Side-chain replacements in a minibinder against a Cytophagales NUDIX hydrolase

The target is a NUDIX hydrolase from Cytophagales, and the sequence used here may be a single domain of the protein. Its binding site is a largely hydrophobic patch of strands, bordered by loops and helices that carry several acidic side chains.

Target sequence: MKVRPAVVLRQNDSVLLMHYRYGDTDVFALPGGNPDPGEDLEATLERELEEELGISIQVSQLLFCGVVNNGGRREDVLHCVFMGDWLGGDPALNPEHTTARAIVWQPLDTLPDLNLYPNVGEAILDYHAALLPTAYLGYIDQPFF

Starting minibinder, 64 residues: SMTLFEQFLQKLRELEAEAQRELAAAKAADDEAGQRATLEKAQRLIKKYIDEFGPQDEEEERRQ

Predicted starting complex, target first:
Amino acid sequence: MKVRPAVVLRQNDSVLLMHYRYGDTDVFALPGGNPDPGEDLEATLERELEEELGISIQVSQLLFCGVVNNGGRREDVLHCVFMGDWLGGDPALNPEHTTARAIVWQPLDTLPDLNLYPNVGEAILDYHAALLPTAYLGYIDQPFF
Amino acid sequence: SMTLFEQFLQKLRELEAEAQRELAAAKAADDEAGQRATLEKAQRLIKKYIDEFGPQDEEEERRQ
Repeated sequence: MKVRPAVVLRQNDSVLLMHYRYGDTDVFALPGGNPDPGEDLEATLERELEEELGISIQVSQLLFCGVVNNGGRREDVLHCVFMGDWLGGDPALNPEHTTARAIVWQPLDTLPDLNLYPNVGEAILDYHAALLPTAYLGYIDQPFF
Repeated sequence: SMTLFEQFLQKLRELEAEAQRELAAAKAADDEAGQRATLEKAQRLIKKYIDEFGPQDEEEERRQ
């Protein structure tokens, strides 16, 4: 089993995403990564954002979690999505620690139509509108993986 | 038989089912603050469960 934390960093009505290109497919991901052995999820996020983007963050509450099923090709992953706050630094890609092509400030209302990983744009919108009904989403429909 | 990951997810579904019963009660009582409190409680309980069992399950699953 894999558990992968991700963080929502909001500024105004936009969130920070990382743009990846895999062949002819563009994927936009919430910042995050896999825990090191013995590392808790908040520490994972703090380390990954420092390594990949050179920023310090404070991780706050878990917003929700859900499972991406990989159709038997790879292990299923439980994605745990947290709110986070900026503490310092200006986001800049560190190619020693990420293969992302760009940092993107993406408007919240565009997230459901984006090739987002994990594909939780509607849940993010629902949370910010005080309409999120659940903290466990079940299986997340990830059509581009 | 269920894998350790599937057992872990079953517990998450149980926590969610309890949260949904509490939410239904708050909705029936027209209690908007109770509805928000139910979500926040579910977030905390699920996070606590993930912290206690989530990262360790990968190593335990491989040992089977």

The target's strands contribute V3, L63, C65, V67, L78, C80 and F82. Around them lie its N-terminal M1, the loop residue L62, a loop from L132 to Y136, and the acidic E42, E75 and D76. The binder meets this surface with two helices. All structures and effects on binding described here are computed, not measured. Each variant is made from the best design so far, the incumbent, and compared with it.

1. The E16K variant is predicted to bind far less strongly than the incumbent, which is the starting design. On binder helix 1, E16 hydrogen-bonds to target T134 and rests against Y136. Lysine touches both without making the hydrogen bond, and the binder shifts, so that its L9, L12 and R13 lose their contacts with target V67, L78 and Y136, respectively. The longer, oppositely charged side chain appears to unseat much of the helix, and E16 stays.

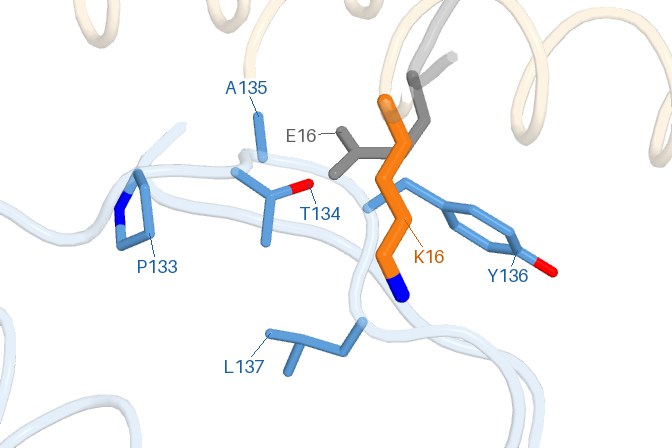
Close-up of E16K, with the old side chain in gray, the new one in orange, and target residues including T134 and Y136 in blue. In every panel, a dashed line is a polar contact in that particular model; only those that persist from model to model count as bonds in the text.

2. With I50N in place, the binder is expected to underperform the incumbent by a wide margin. I50, on binder helix 2, sits against C65, L78 and C80 in the target's strands, while the variant cannot be placed reliably on the target. A likely reason is that this nonpolar patch offers an amide little in exchange for the water it must shed. Isoleucine is retained.

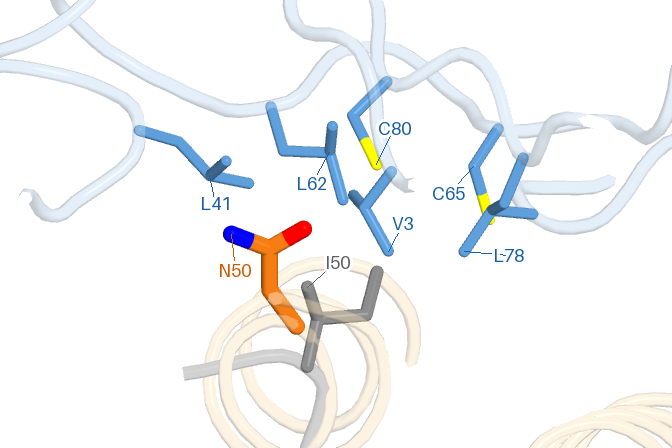
I50N laid onto the earlier design's pose, near target C65, L78 and C80.

3. The E16T variant should bind the target much less tightly than the incumbent, according to the prediction. No dependable bound arrangement emerges to compare with glutamate's contacts at target T134 and Y136. Threonine can form hydrogen bonds, but it is shorter, uncharged and less comfortable in a helix, any of which could matter here. The replacement is dropped.

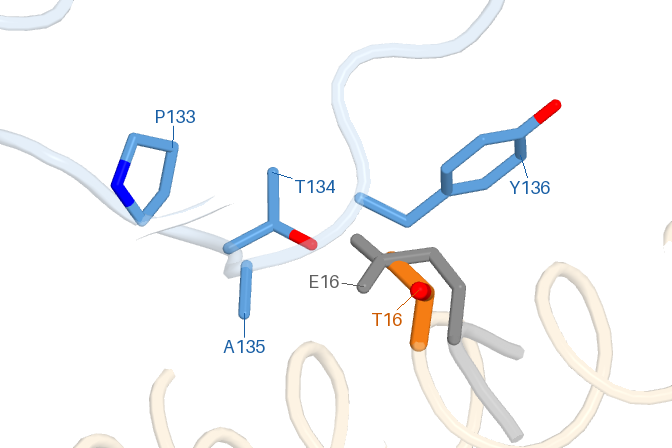
E16T beside target P133, T134, A135 and Y136.

4. For E16I, computed binding is far weaker than the incumbent's. Isoleucine has no polar group to offer target T134, and the binder's position becomes uncertain. Since a positive, a small polar and a hydrophobic side chain all fare poorly, the position seems to favor glutamate's combination of reach, charge and helix compatibility. E16 is kept.

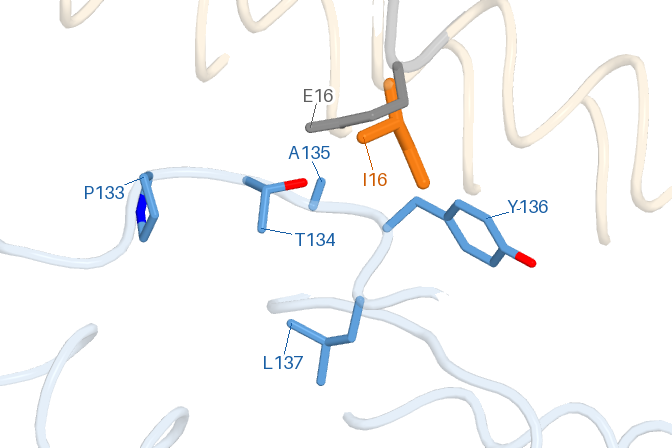
E16I superimposed on the earlier design's pose, with target residues P133 to L137.

5. With L12Y, the binder is predicted to fall well short of the incumbent. L12 on binder helix 1 lies against target L78 and Y136, bridging a strand and a loop. The tyrosine variant yields no trustworthy complex, so the explanation is an inference: a rigid ring with a hydroxyl tip may be too large or too polar for that space. Leucine remains.

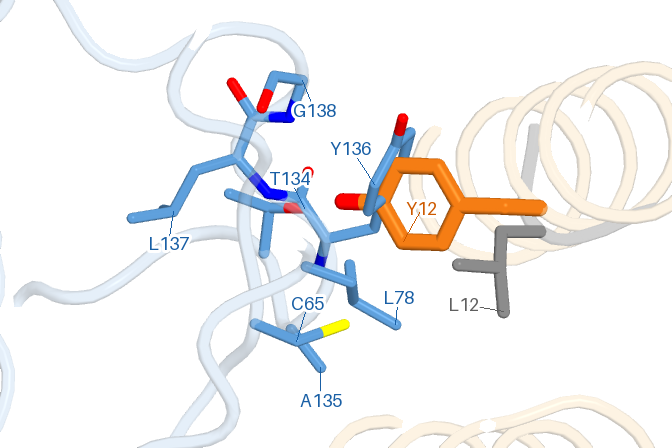
L12Y laid onto the earlier design's pose, among target residues including C65, L78 and Y136.

6. The I46L variant is expected to bind the target about as well as the incumbent. I46 on binder helix 2 contacts target L62, A135 and Y136. Leucine keeps A135 and Y136 but loses L62. It has the same size and similar hydrophobicity, which apparently compensates for the different branching. With no gain, the incumbent stands.

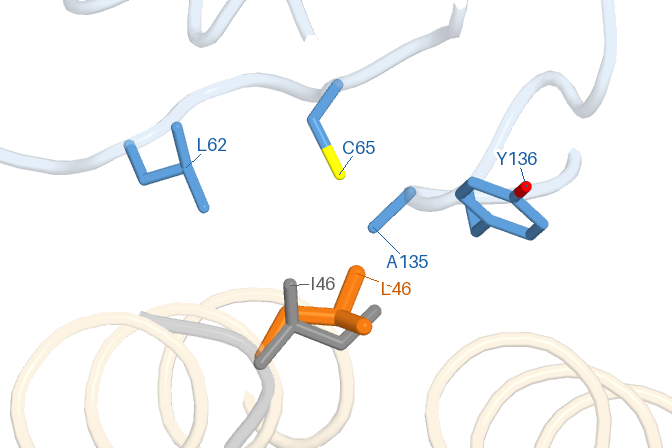
I46L with target L62, C65, A135 and Y136.

7. Modelled binding of the K47N variant is much weaker than that of the incumbent. K47 on binder helix 2 forms a salt bridge with target E42 and lies against L62 and F82, an arrangement suited to a charged tip on a long hydrocarbon stem. Short, neutral asparagine probably fills neither role, and the variant has no well-defined placement on the target. Lysine stays.

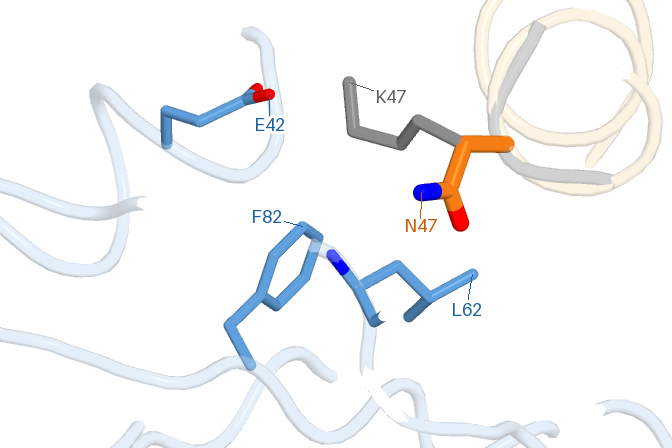
K47N overlaid on the earlier design's pose, next to target E42, L62 and F82.

8. With D57Q in place, the binder is predicted to outperform the incumbent. Position 57 lies toward the end of binder helix 2, and neither side chain makes a persistent contact with the target, so contacts do not explain the gain. Removing a negative charge from an acidic stretch of the binder may help, as may glutamine's greater helix propensity. D57Q is carried forward in the new incumbent.

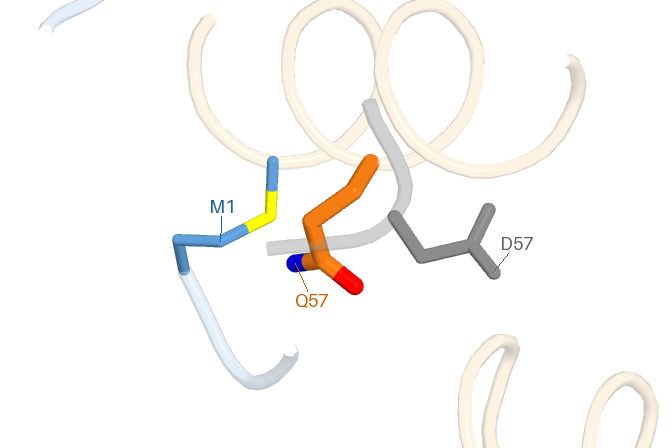
D57Q shown with target M1.

9. The G54W variant should, by prediction, bind about as tightly as the incumbent. G54 on binder helix 2 has no lasting contact with the target, whereas tryptophan reaches target V3, P35 and L41. Meanwhile, binder I50 loses its contact with target C80. The bulky ring may gain surface at the expense of neighboring packing, and it is not adopted.

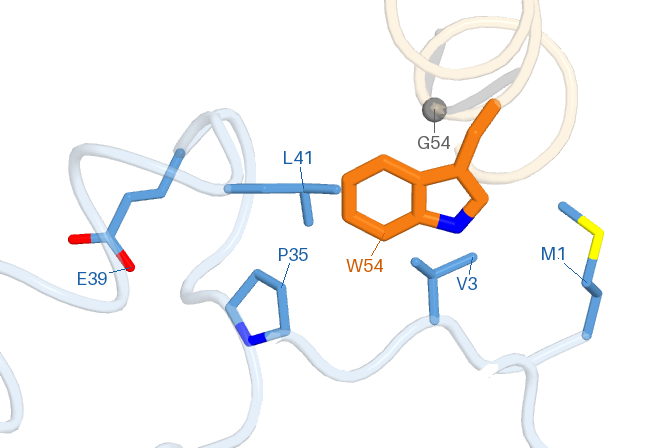
G54W near target residues including V3, P35 and L41.

10. For I46V, predicted binding is about as strong as the incumbent's. Valine still touches target L62 and A135 but no longer reaches Y136. Binder L12 also loses target L78, and binder L39 loses target A135. Taken with the leucine result, this suggests that position 46 tolerates modest changes of aliphatic shape. I46 remains in place.

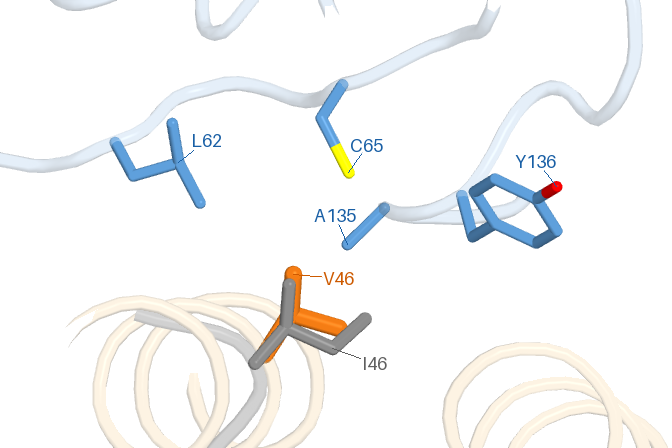
I46V alongside target L62, C65, A135 and Y136.

11. With F5E, the binder is expected to do better than the incumbent. In the incumbent, F5 near the start of helix 1 leans on target D76. Glutamate instead lies against target M1 and hydrogen-bonds to its backbone, and binder L9 and P55 also gain contact with M1. This closer engagement of the target's N-terminus appears to outweigh having a negative charge near D76. F5E joins D57Q in the new incumbent.

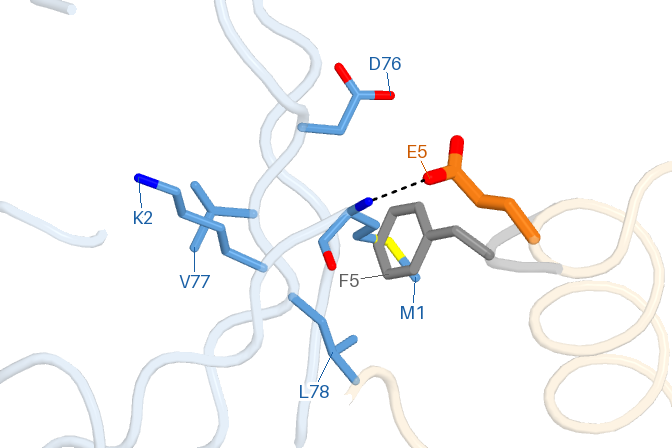
F5E with target residues including M1, D76 and L78.

12. The K47E variant is predicted to bind the target far less tightly than the incumbent. Glutamate preserves the contacts with target L62 and F82, but the salt bridge to E42 becomes a meeting of like charges. Elsewhere, binder L39 loses target L132, binder Q43 gains a hydrogen bond to the backbone of target L62, and binder D51 is no longer close to E42. Together with K47N, the result points to the positive charge as the important feature, and K47 is kept.

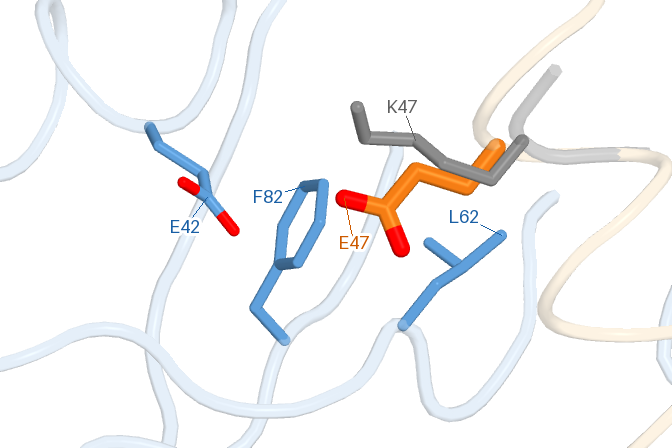
K47E beside target E42, L62 and F82.

13. The computed binding of F8I is far weaker than the incumbent's. F8 on binder helix 1 rests on target M1 and L78, while isoleucine makes no consistent contact. The binder shifts, separating its L39 from target L132 and A135, and its P55 from target M1. These losses reach the other helix, suggesting that the aromatic ring helps seat the whole binder. Phenylalanine stays.

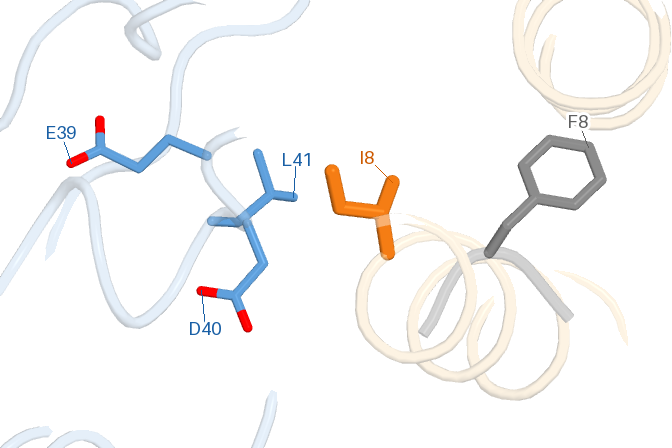
F8I with the old binder laid onto the new pose, near target E39, D40 and L41.

14. With D51P in place, the binder is expected to underperform the incumbent severely. D51 on binder helix 2 sits near the like-charged target E42, and although proline removes that charge, no reliable binding mode is found. Proline lacks a backbone amide hydrogen and probably distorts the helix beside binder I50. The replacement is discarded, and it says little about whether the charge itself is useful.

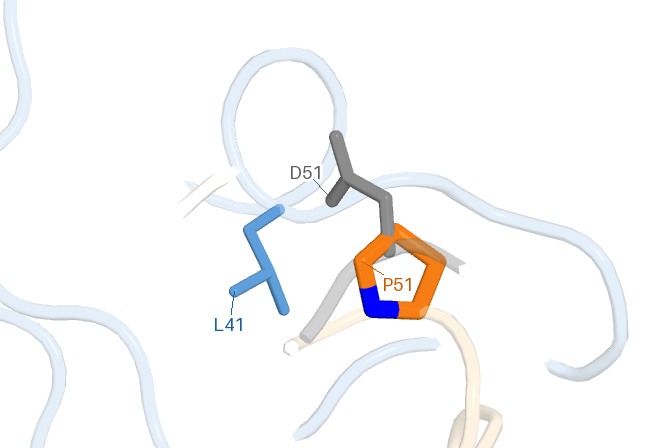
D51P shown with target L41.

15. The Q20L variant is predicted to bind about as well as the incumbent. Q20 on binder helix 1 hydrogen-bonds to the backbone of target P133, and leucine trades this for packing against T134. Binder Q43 and I46 gain contacts with target A135 and Y136, respectively, while binder E16 loses its hydrogen bond to T134. Added packing seems to balance the lost polar interactions, and Q20 is retained.

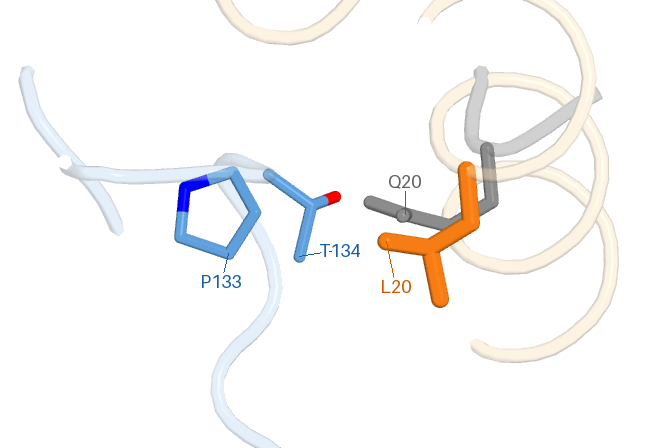
Q20L next to target P133 and T134.

16. For Q57Y, modelled binding is roughly as strong as the incumbent's. In the current incumbent, Q57 touches target P35, whereas tyrosine finds no stable partner. Binder I46 gains target Y136, binder P55 gains target L78, and binder E58 hydrogen-bonds to the backbone of target M1, while binder E16 stops packing against target T134. These rearrangements bring no clear advantage, so glutamine stays.

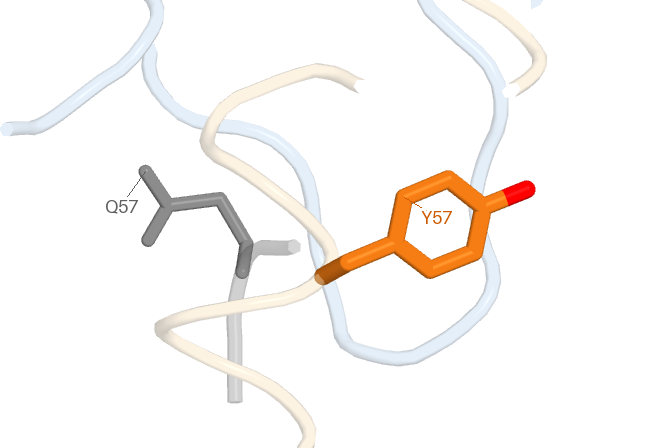
Q57Y with the old binder laid onto the new pose and no target residue close enough to be drawn.

17. With G54I in place, the binder is predicted to outperform the incumbent. Isoleucine settles against target V3 and L41, where glycine has no side chain to offer. Binder F53 gains target M1 and V3, and binder I46 gains target Y136, although binder E16 loses its hydrogen bond to target T134 and binder P55 leaves target M1. Unlike tryptophan, tried in an earlier incumbent, isoleucine covers this patch while binder I50 keeps target C80, which may explain the difference. G54I is carried forward.

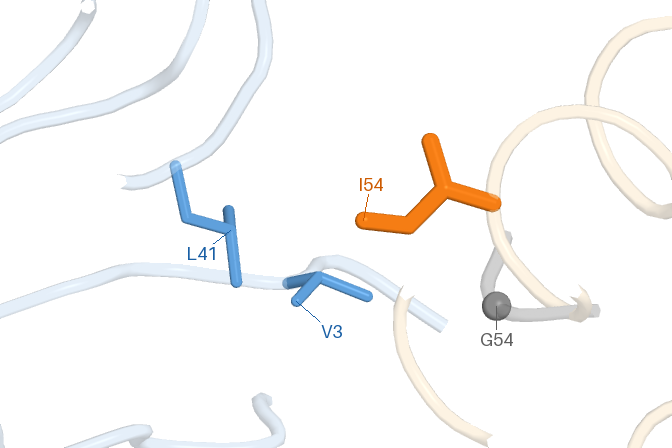
G54I with target V3 and L41.

The best design overall combines F5E, G54I and D57Q. It is predicted to bind far better than the starting design, and its interface is modelled with confidence.

Final sequence: SMTLEEQFLQKLRELEAEAQRELAAAKAADDEAGQRATLEKAQRLIKKYIDEFIPQQEEEERRQ

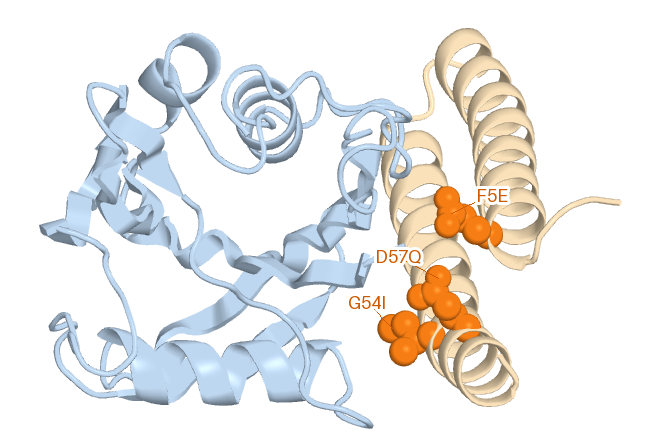
The whole final complex, with the target in pale blue, the binder in pale orange, and the side chains changed by F5E, G54I and D57Q as orange spheres.

For this target, the predictions favor a hydrophobic center with well-fitted side chains. On the binder, that means phenylalanine at 8 against target M1 and L78, leucine at 12 beside target Y136, and isoleucine at 50 on target C65, L78 and C80. Isoleucine at 54 extends this surface to target V3 and L41, while position 46 accepts isoleucine, leucine or valine.

Around that center, the predictions favor lysine at binder position 47 opposite target E42, glutamate at 5 against target M1, and glutamate at 16 beside target Y136. The preference at 16 probably goes beyond the hydrogen bond to target T134, which the best design lacks. Binder position 20 takes glutamine or leucine, and at 57 glutamine ranks above aspartate, with tyrosine about level with glutamine. The changes predicted to cost most are removing the positive charge at 47, putting asparagine at 50, enlarging 12 to tyrosine, trading the ring at 8 for isoleucine, replacing E16 with lysine, threonine or isoleucine, and introducing proline at 51.